# Side chains at the interface of a minibinder and a CheY-like protein

The target is a CheY-like chemotaxis protein from Mangrovibacterium, possibly a single domain of it: MIVVDSLKILIAEDVESNFLYLNAVLSKIKAEIVWAKNGREAVELFKKHENFDLILMDLQMPEMNGYEATRLIKSINPNIRIIAQTAFAMAEDRAKALEAGCDEYLAKPIRSKDLLNLVEKFMHV

The starting design is a minibinder of 94 residues: SKEKRMKRILGIIVLILLLILAASLSAEEFAKKADEIMEKVGPKLGYESLKIVNGRVPLYAAKRYTDKKGEEALAKLFARMEKYERKAKAAEAQ

Modelled complex:
């Protein structure tokens, strides 16, 4: 079995400070990061590359929000794994993320341990 | 420029103040006080200062406040801080 250590992760996040944080955390596992600065760009980059292992999707982006982007991306590849990021911790927000097609969800502020554990969960061993 | 230097100084002051508050207060008390401060000064900070504040304060809060108490208040605070960063970016992109 040939093991490829690098993961290709699409991060959809319009707030630069949040992106820089997520990028720093995920650099610890040597992930290849592609940054989408809004939902439209996330969809465009997903269509262009189609080899992402995982998407981190901020649901509260302006223009095309993360819910819309998730629905479009899942319509292209229903099996792509999407972890939602949200500023809201209520069960109603989690339900909306799952309804849109997100596979898991993390409330902000995101702890590095929780993010890494969740990424490892999706990526097996 | 003098204006740019003053925004940087204000940003440093706000950063230090918010970190002191996060170290001293419960999550709910911190979120309330920080929200009041950011409502007054957030629109006056430059983009670079807001990136530093938004990059450091939520990370510290995530390490400091490990239970669910105050989670909604923190989420509301950080969503507002993100809006200030968006606005500052747009203003400086002109």
């Amino acid at each position: 079995m040939i093991v490829v250590d690098s993961l290709k992760i699409l991060i959809a996040e319009d707030v630069e400070s949040n992106f820089l944080y997520l990028n720093a955390v995920l650099s610890k596992i040597k992930a290849e990061i592609v940054w989408a600065k809004n939902g439209r760009e996330a969809v465009e980059l997903f269509k262009k590359h189609e080899n992402f292992d995982l998407i981190l999707m901020d649901l509260q982006m302006p223009e095309m929000n993360g819910y819309e982007a998730t629905r479009l991306i899942k319509s292209i590849n229903p099996n792509i794994r999407i972890i939602a990021q949200t500023a809201f911790a209520m069960a109603e927000d989690r339900a909306k993320a799952l309804e849109a097609g997100c596979d898991e969800y993390l409330a902000k502020p995101i702890r590095s341990k929780d993010l890494l554990n969740l990424v490892e969960k999706f990526m097996h061993v | 420029s003098k204006e740019k230097r003053m925004k940087r100084i204000l940003g440093i002051i706000v950063l230090i103040l918010l970190l002191i508050l996060a170290a001293s207060l419960s999550a709910e008390e911190f979120a309330k006080k920080a929200d009041e401060i950011m409502e007054k000064v957030g629109p006056k900070l430059g983009y670079e200062s807001l990136k530093i504040v938004n990059g450091r304060v939520p990370l510290y809060a995530a390490k400091r406040y490990t239970d669910k108490k105050g989670e909604e208040a923190l989420a509301k605070l950080f969503a507002r801080m993100e809006k200030y960063e968006r606005k500052a970016k747009a203003a400086e992109a002109q």

The target offers a helical stretch carrying E16, S17, N18, L20 and Y21, beside loops that hold D14, V15, F88 and K108 through R111. From the binder's third helix, Y47 and K51 meet target E16, and L59 rests on target Y21. From its fourth helix, F78 lies against target P109, while E82, E85 and R86 gather around target V15.

All structures and binding effects here are computed predictions, not experimental findings. Each step makes one or two replacements in the incumbent, the best binder so far.

## Step 1: E82→Q

Does E82→Q strengthen or weaken the predicted complex?

Result: It weakens it. E82 forms a salt bridge with target K108, hydrogen-bonds to target N18 and touches target V15. Glutamine has nearly the same shape but no charge, and the variant cannot be placed reliably. The charge probably matters, and E82 stays.

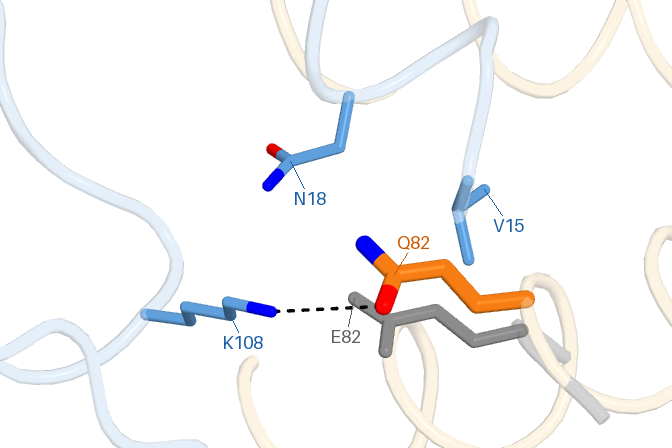
E82→Q, with the old side chain in gray, the new one in orange and target V15, N18 and K108 in blue. In every panel, a dashed line is a polar contact in that particular model; the text counts only contacts that most of the models share.

## Step 2: Y47→A

With Y47→A, would the binder be expected to hold the target more firmly?

Result: No, about as firmly as before. Alanine gives up the hydrogen bond to target E16, and binder A75 and R86 lose contacts too. However, binder K89 gains a salt bridge to target E16 and binder K51 reaches target S17, which may compensate. The incumbent keeps Y47.

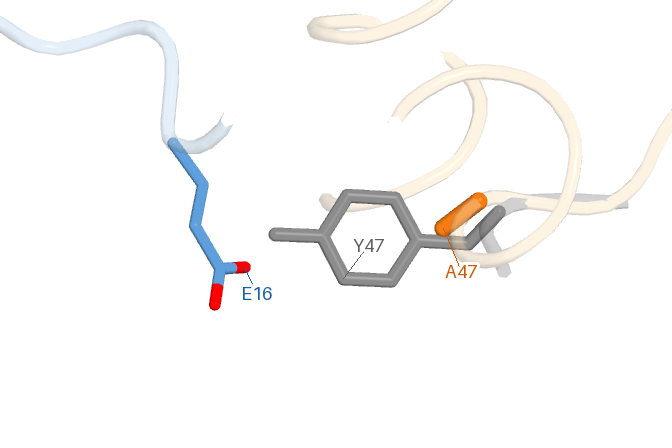
Y47→A beside target E16.

## Step 3: E85→K

Is E85→K a gain, a loss or neutral for predicted binding?

Result: A large loss. E85 sits against target V15 and hydrogen-bonds to both the side chain and the backbone of target S17. With lysine, no dependable arrangement emerges, plausibly because its side chain cannot accept hydrogen bonds as a carboxylate does. E85 is retained.

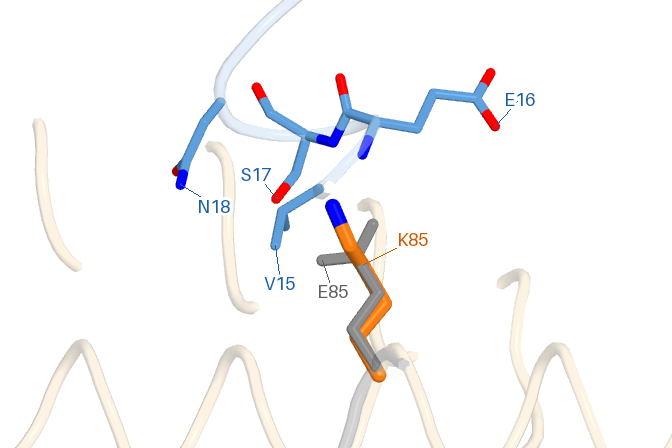
E85→K overlaid on the earlier pose, with target V15, E16, S17 and N18.

## Step 4: E82→W

What is the modelled effect of E82→W on binding?

Result: Negative. Tryptophan puts a bulky, uncharged ring where glutamate pairs with target K108 and N18, and the binder's placement becomes uncertain. Glutamine and tryptophan differ greatly in size, so the missing charge is the likelier common cause. The starting design stands.

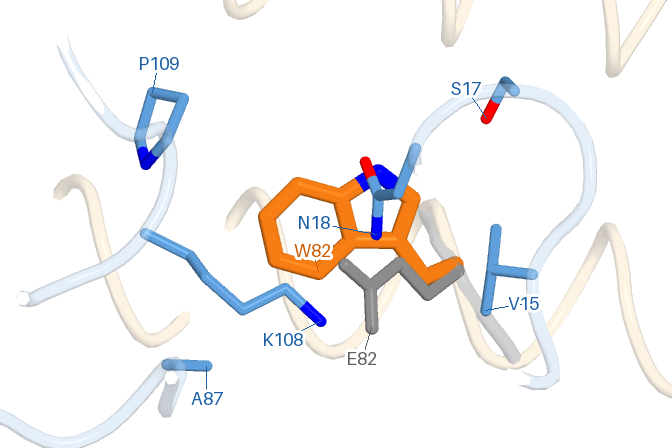
E82→W among target V15, N18, K108 and P109.

## Step 5: T66→D and E72→K

Is the joint effect of T66→D and E72→K on predicted affinity positive, negative or null?

Result: Positive. In a binder loop, T66 only grazes target R111, whereas aspartate forms a salt bridge with it. In the fourth helix, E72 brushes target M90 and lysine finds no steady partner, while binder A75 slips off target A87. The new bridge is a tempting explanation, but neither replacement is tested alone. Both enter the incumbent.

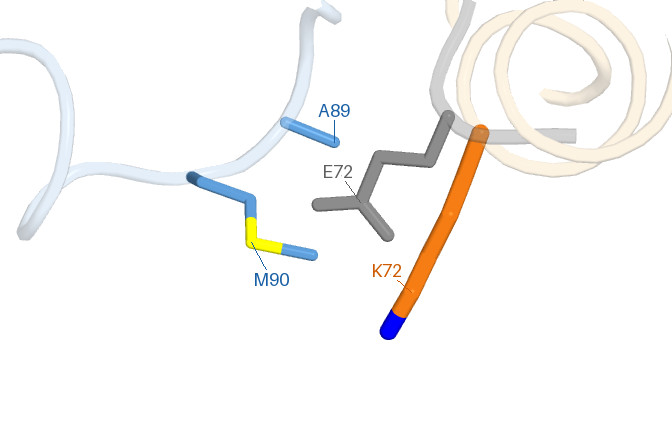
E72→K near target A89 and M90.

## Step 6: G55→V

Does G55→V make the modelled complex stronger or weaker?

Result: Stronger. Glycine, in the third helix, hardly reaches target S17. Valine nestles against target S17 and L20, and binder P58 now meets target Y21. The added nonpolar bulk seems to fill a gap between the helices. V55 is carried forward.

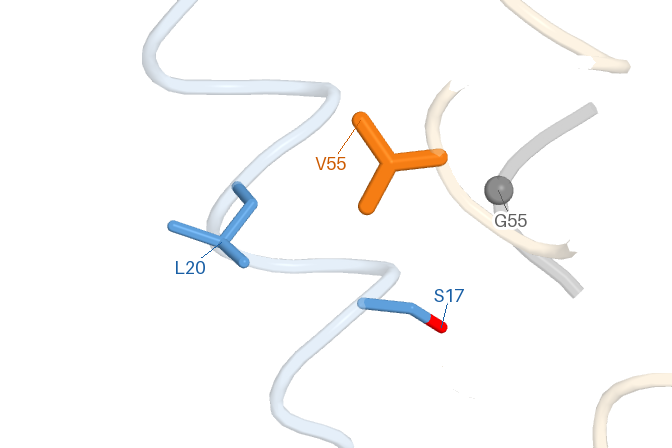
G55→V with target S17 and L20.

## Step 7: K51→H and A75→F

Would K51→H together with A75→F give a firmer predicted hold?

Result: No, a far weaker one. K51 has a salt bridge to target E16, and A75 lies just within reach of target K108 and P109. Histidine is mostly uncharged at neutral pH, and phenylalanine may crowd the target loop. With two changes and no trustworthy structure, we cannot divide the blame. Neither is kept.

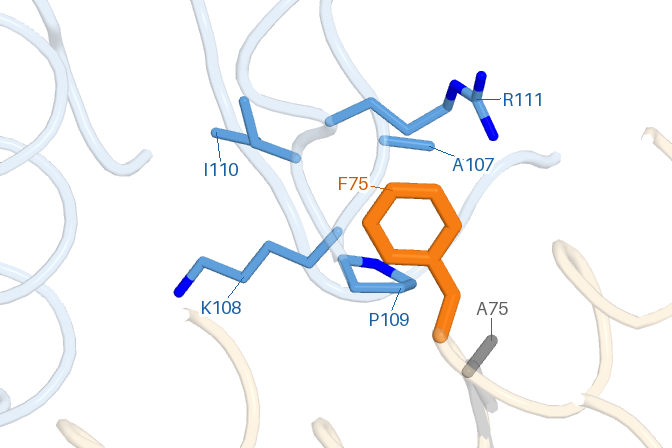
A75→F overlaid on the earlier pose, beside target A107 through R111.

## Step 8: V55→A

How should we label V55→A for computed binding: gain, loss or neutral?

Result: Loss, and a large one. Alanine still touches target S17 but falls short of target L20, and binder P58 parts from target Y21. Glycine and alanine both trail valine, suggesting that this position needs enough bulk to span the gap. V55 remains.

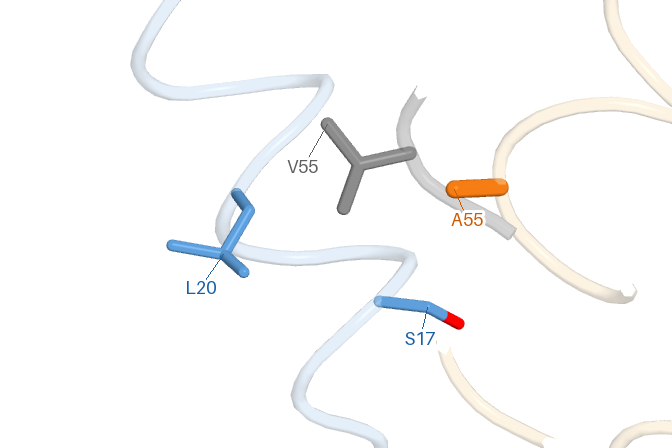
V55→A facing target S17 and L20.

## Step 9: L59→E

What verdict describes the predicted effect of L59→E on binding?

Result: Neutral. Leucine covers target Y21 and A24, while glutamate keeps only the tyrosine, perhaps through its methylene groups. Binder V55 also leaves target L20, and binder P58 leaves target Y21. Those same losses accompany a large drop in the previous step, so contacts alone do not explain this tolerance. The incumbent keeps leucine.

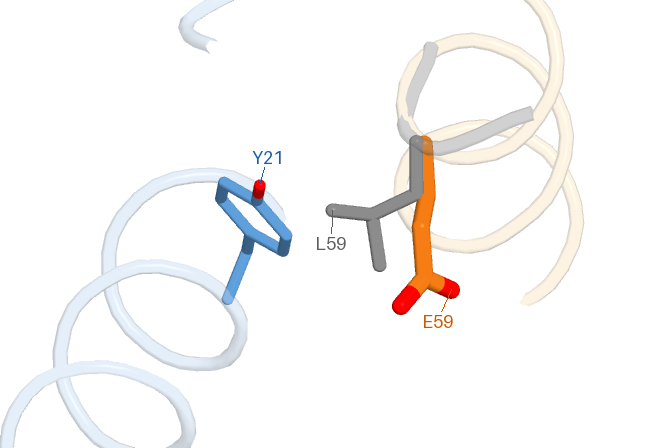
L59→E beside target Y21, with the old binder overlaid on the new pose.

## Step 10: E85→Y

Is the effect of E85→Y on computed affinity positive, negative or null?

Result: Strongly negative. Glutamate fits against target V15 and S17, bonding to the serine's backbone and hydroxyl. The tyrosine variant has no convincing docked position. Its hydroxyl, on the end of a large ring, is probably a poor substitute for a compact carboxylate. E85 stays.

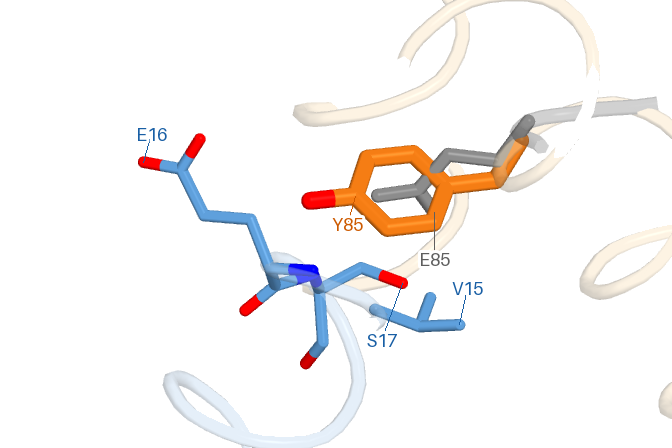
E85→Y overlaid on the earlier pose, with target V15, E16 and S17.

## Step 11: A62→D

Is A62→D predicted to strengthen or weaken the complex?

Result: To strengthen it greatly. Alanine, in the third helix, only skims target Y21 and S112. Aspartate makes a salt bridge and a backbone hydrogen bond to target R111, and settles against target S112, bonding to its side chain and backbone.

Nearby, the backbone of binder Y65 bonds to target R111 and binder K68 pairs with target D114, although binder R86 loses its bond to target Q60. A short carboxylate appears well suited to this spot, where a target loop turns into a helix. D62 joins the incumbent.

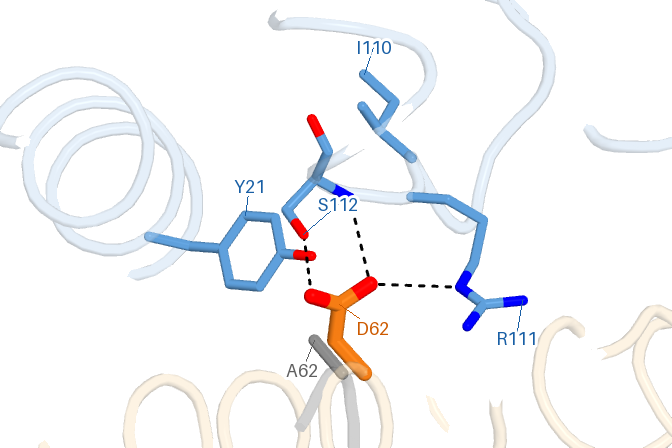
A62→D with target Y21, I110, R111 and S112.

## Step 12: D62→S

Given D62→S, would the modelled binder hold on more firmly?

Result: No, far less firmly. Serine keeps hydrogen bonds to target S112 and adds one to target Y21, but loses the links to target R111. Binder Y65, K68 and K72 also let go of target R111, D114 and F88, respectively. Bonding to the target's serine is apparently not enough, and D62 is retained.

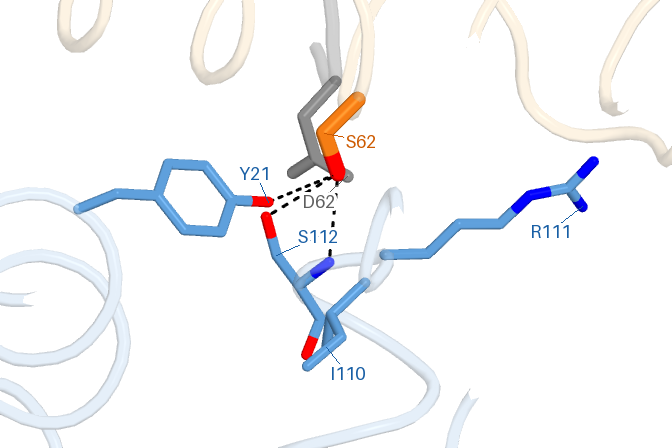
D62→S among target Y21, I110, R111 and S112.

## Step 13: E71→K

Does E71→K count as a gain, a loss or neutral for predicted binding?

Result: A loss. E71, in the fourth helix, leans on target F88, whereas lysine merely brushes target P109. Binder D67 loses its backbone bond to target R111, and binder K68 its bridge to target D114. A positive charge near the target's arginine may unsettle the binder loop. E71 remains.

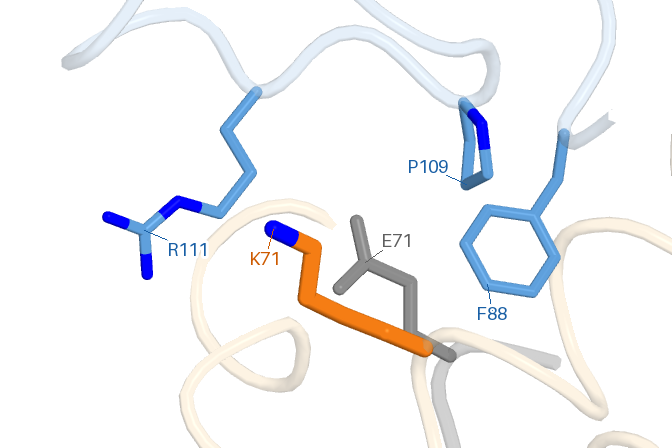
E71→K near target F88, P109 and R111.

## Step 14: L59→T

In brief, what is the expected effect of L59→T on binding?

Result: Very negative. Leucine lies across target Y21 and A24, and with threonine the binder cannot be positioned with any certainty. Since glutamate is tolerated here, polarity alone is an unlikely cause. Threonine may be too short to reach the ring, or its β-branching may disturb the helix. L59 stays.

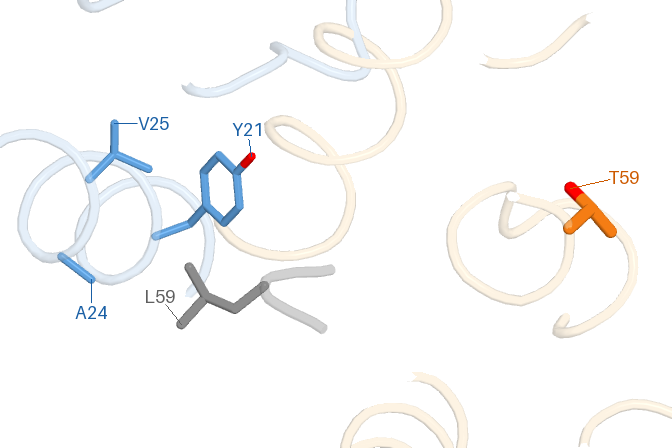
L59→T overlaid on the earlier pose, with target Y21, A24 and V25.

## Step 15: E82→F and E85→Y

Together, are E82→F and E85→Y positive, negative or null for modelled affinity?

Result: Strongly negative. Aromatic rings displace the carboxylates that serve target K108, N18 and S17, and no reliable complex emerges. E85→Y is already very costly alone, so we learn little about phenylalanine itself. Both glutamates are kept.

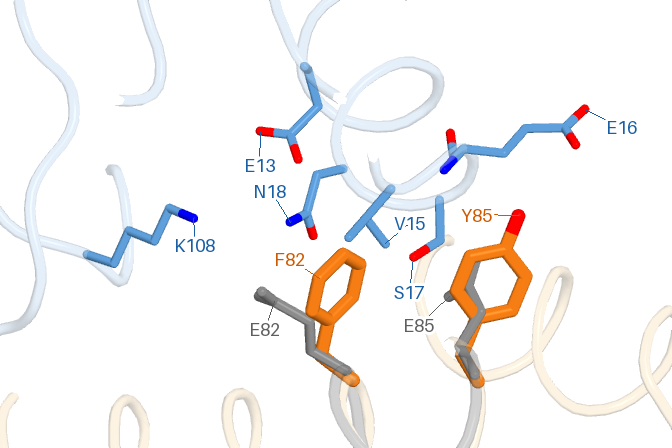
E82→F and E85→Y overlaid on the earlier pose, near target V15, S17, N18 and K108.

## Step 16: D66→K and E71→W

Do D66→K and E71→W strengthen or weaken the computed complex?

Result: They do neither. By now D66 only grazes target R111 and K113, and lysine bonds to that arginine through its own backbone. At position 71, tryptophan trades target F88 for target P109, I110 and R111, including a hydrogen bond to the proline's backbone. Meanwhile, binder D62 and Y65 lose their links to target R111. Gains and losses may cancel, and the incumbent is unchanged.

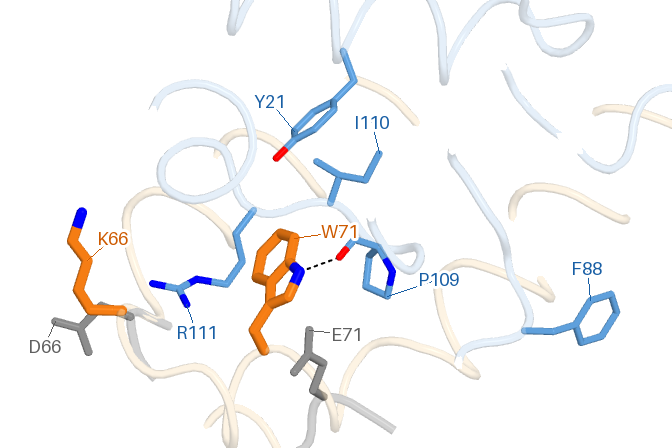
D66→K and E71→W with target F88, P109, I110 and R111.

## Step 17: N54→L and D62→E

Would a binder carrying N54→L and D62→E be predicted to grip more firmly?

Result: No, much less firmly. Position 54 scarcely meets target S17 with either side chain. E62 bonds to target Y21 and S112 but misses target R111, and binder L59, K68 and K72 lose contacts as well. The resemblance to D62→S suggests that length matters along with charge, though N54→L may contribute. Neither replacement is adopted.

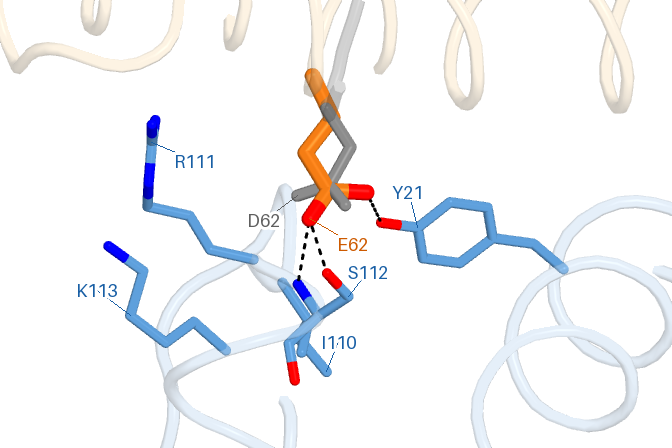
D62→E beside target Y21, R111, S112 and K113.

## Step 18: Y65→D

Which label fits Y65→D for modelled binding: gain, loss or neutral?

Result: Loss. Y65, in the binder loop, bonds through its backbone to target R111. Aspartate makes only glancing contact there, and binder K72 comes off target F88. The side chain may help shape the loop, so adding an acid near an arginine need not pay. Y65 stays.

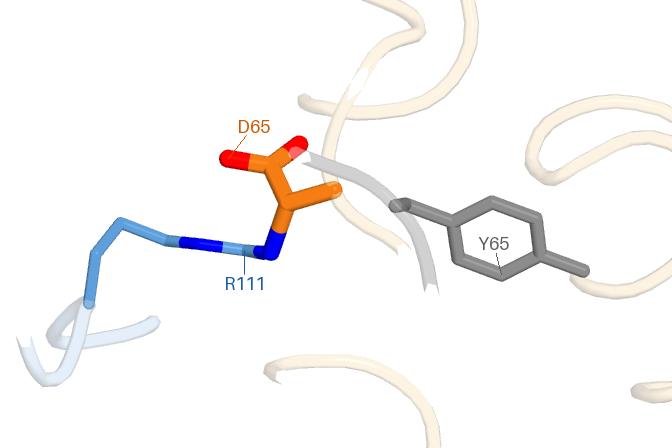
Y65→D next to target R111.

## What the target wants from a binder

The best design is the incumbent from step 11. It carries G55→V, A62→D, T66→D and E72→K, and is predicted to bind far better than the start.

Its sequence is: SKEKRMKRILGIIVLILLLILAASLSAEEFAKKADEIMEKVGPKLGYESLKIVNVRVPLYADKRYDDKKGEKALAKLFARMEKYERKAKAAEAQ

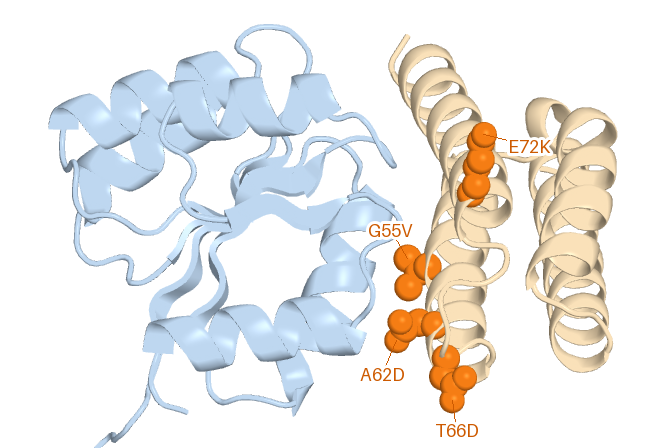
The whole final complex, with the target in pale blue, the binder in pale orange and the side chains that differ from the start as orange spheres.

The predictions favor three precisely placed carboxylates on the binder: D62 at target R111 and S112, E82 at target K108 and N18, and E85 at target S17. Every alternative tried at these positions fares worse, although E62 and F82 appear only alongside another replacement.

Against the target helix, they favor side chains with enough reach: valine at binder position 55 for target S17 and L20, and leucine at 59 for target Y21 and A24, with glutamate tolerated there. They also favor keeping binder Y65 and E71. Binder Y47 seems dispensable, while D66 and K72 are supported only as a pair, and the salt bridge from D66 does not persist in the final complex.

The predicted pitfalls in the binder are removing those three acids, shrinking position 55, and placing threonine at 59, aspartate at 65 or lysine at 71, along with the combination of H51 and F75. On this surface, a complementary charge appears to help most when its length and position also suit the surrounding hydrogen bonds.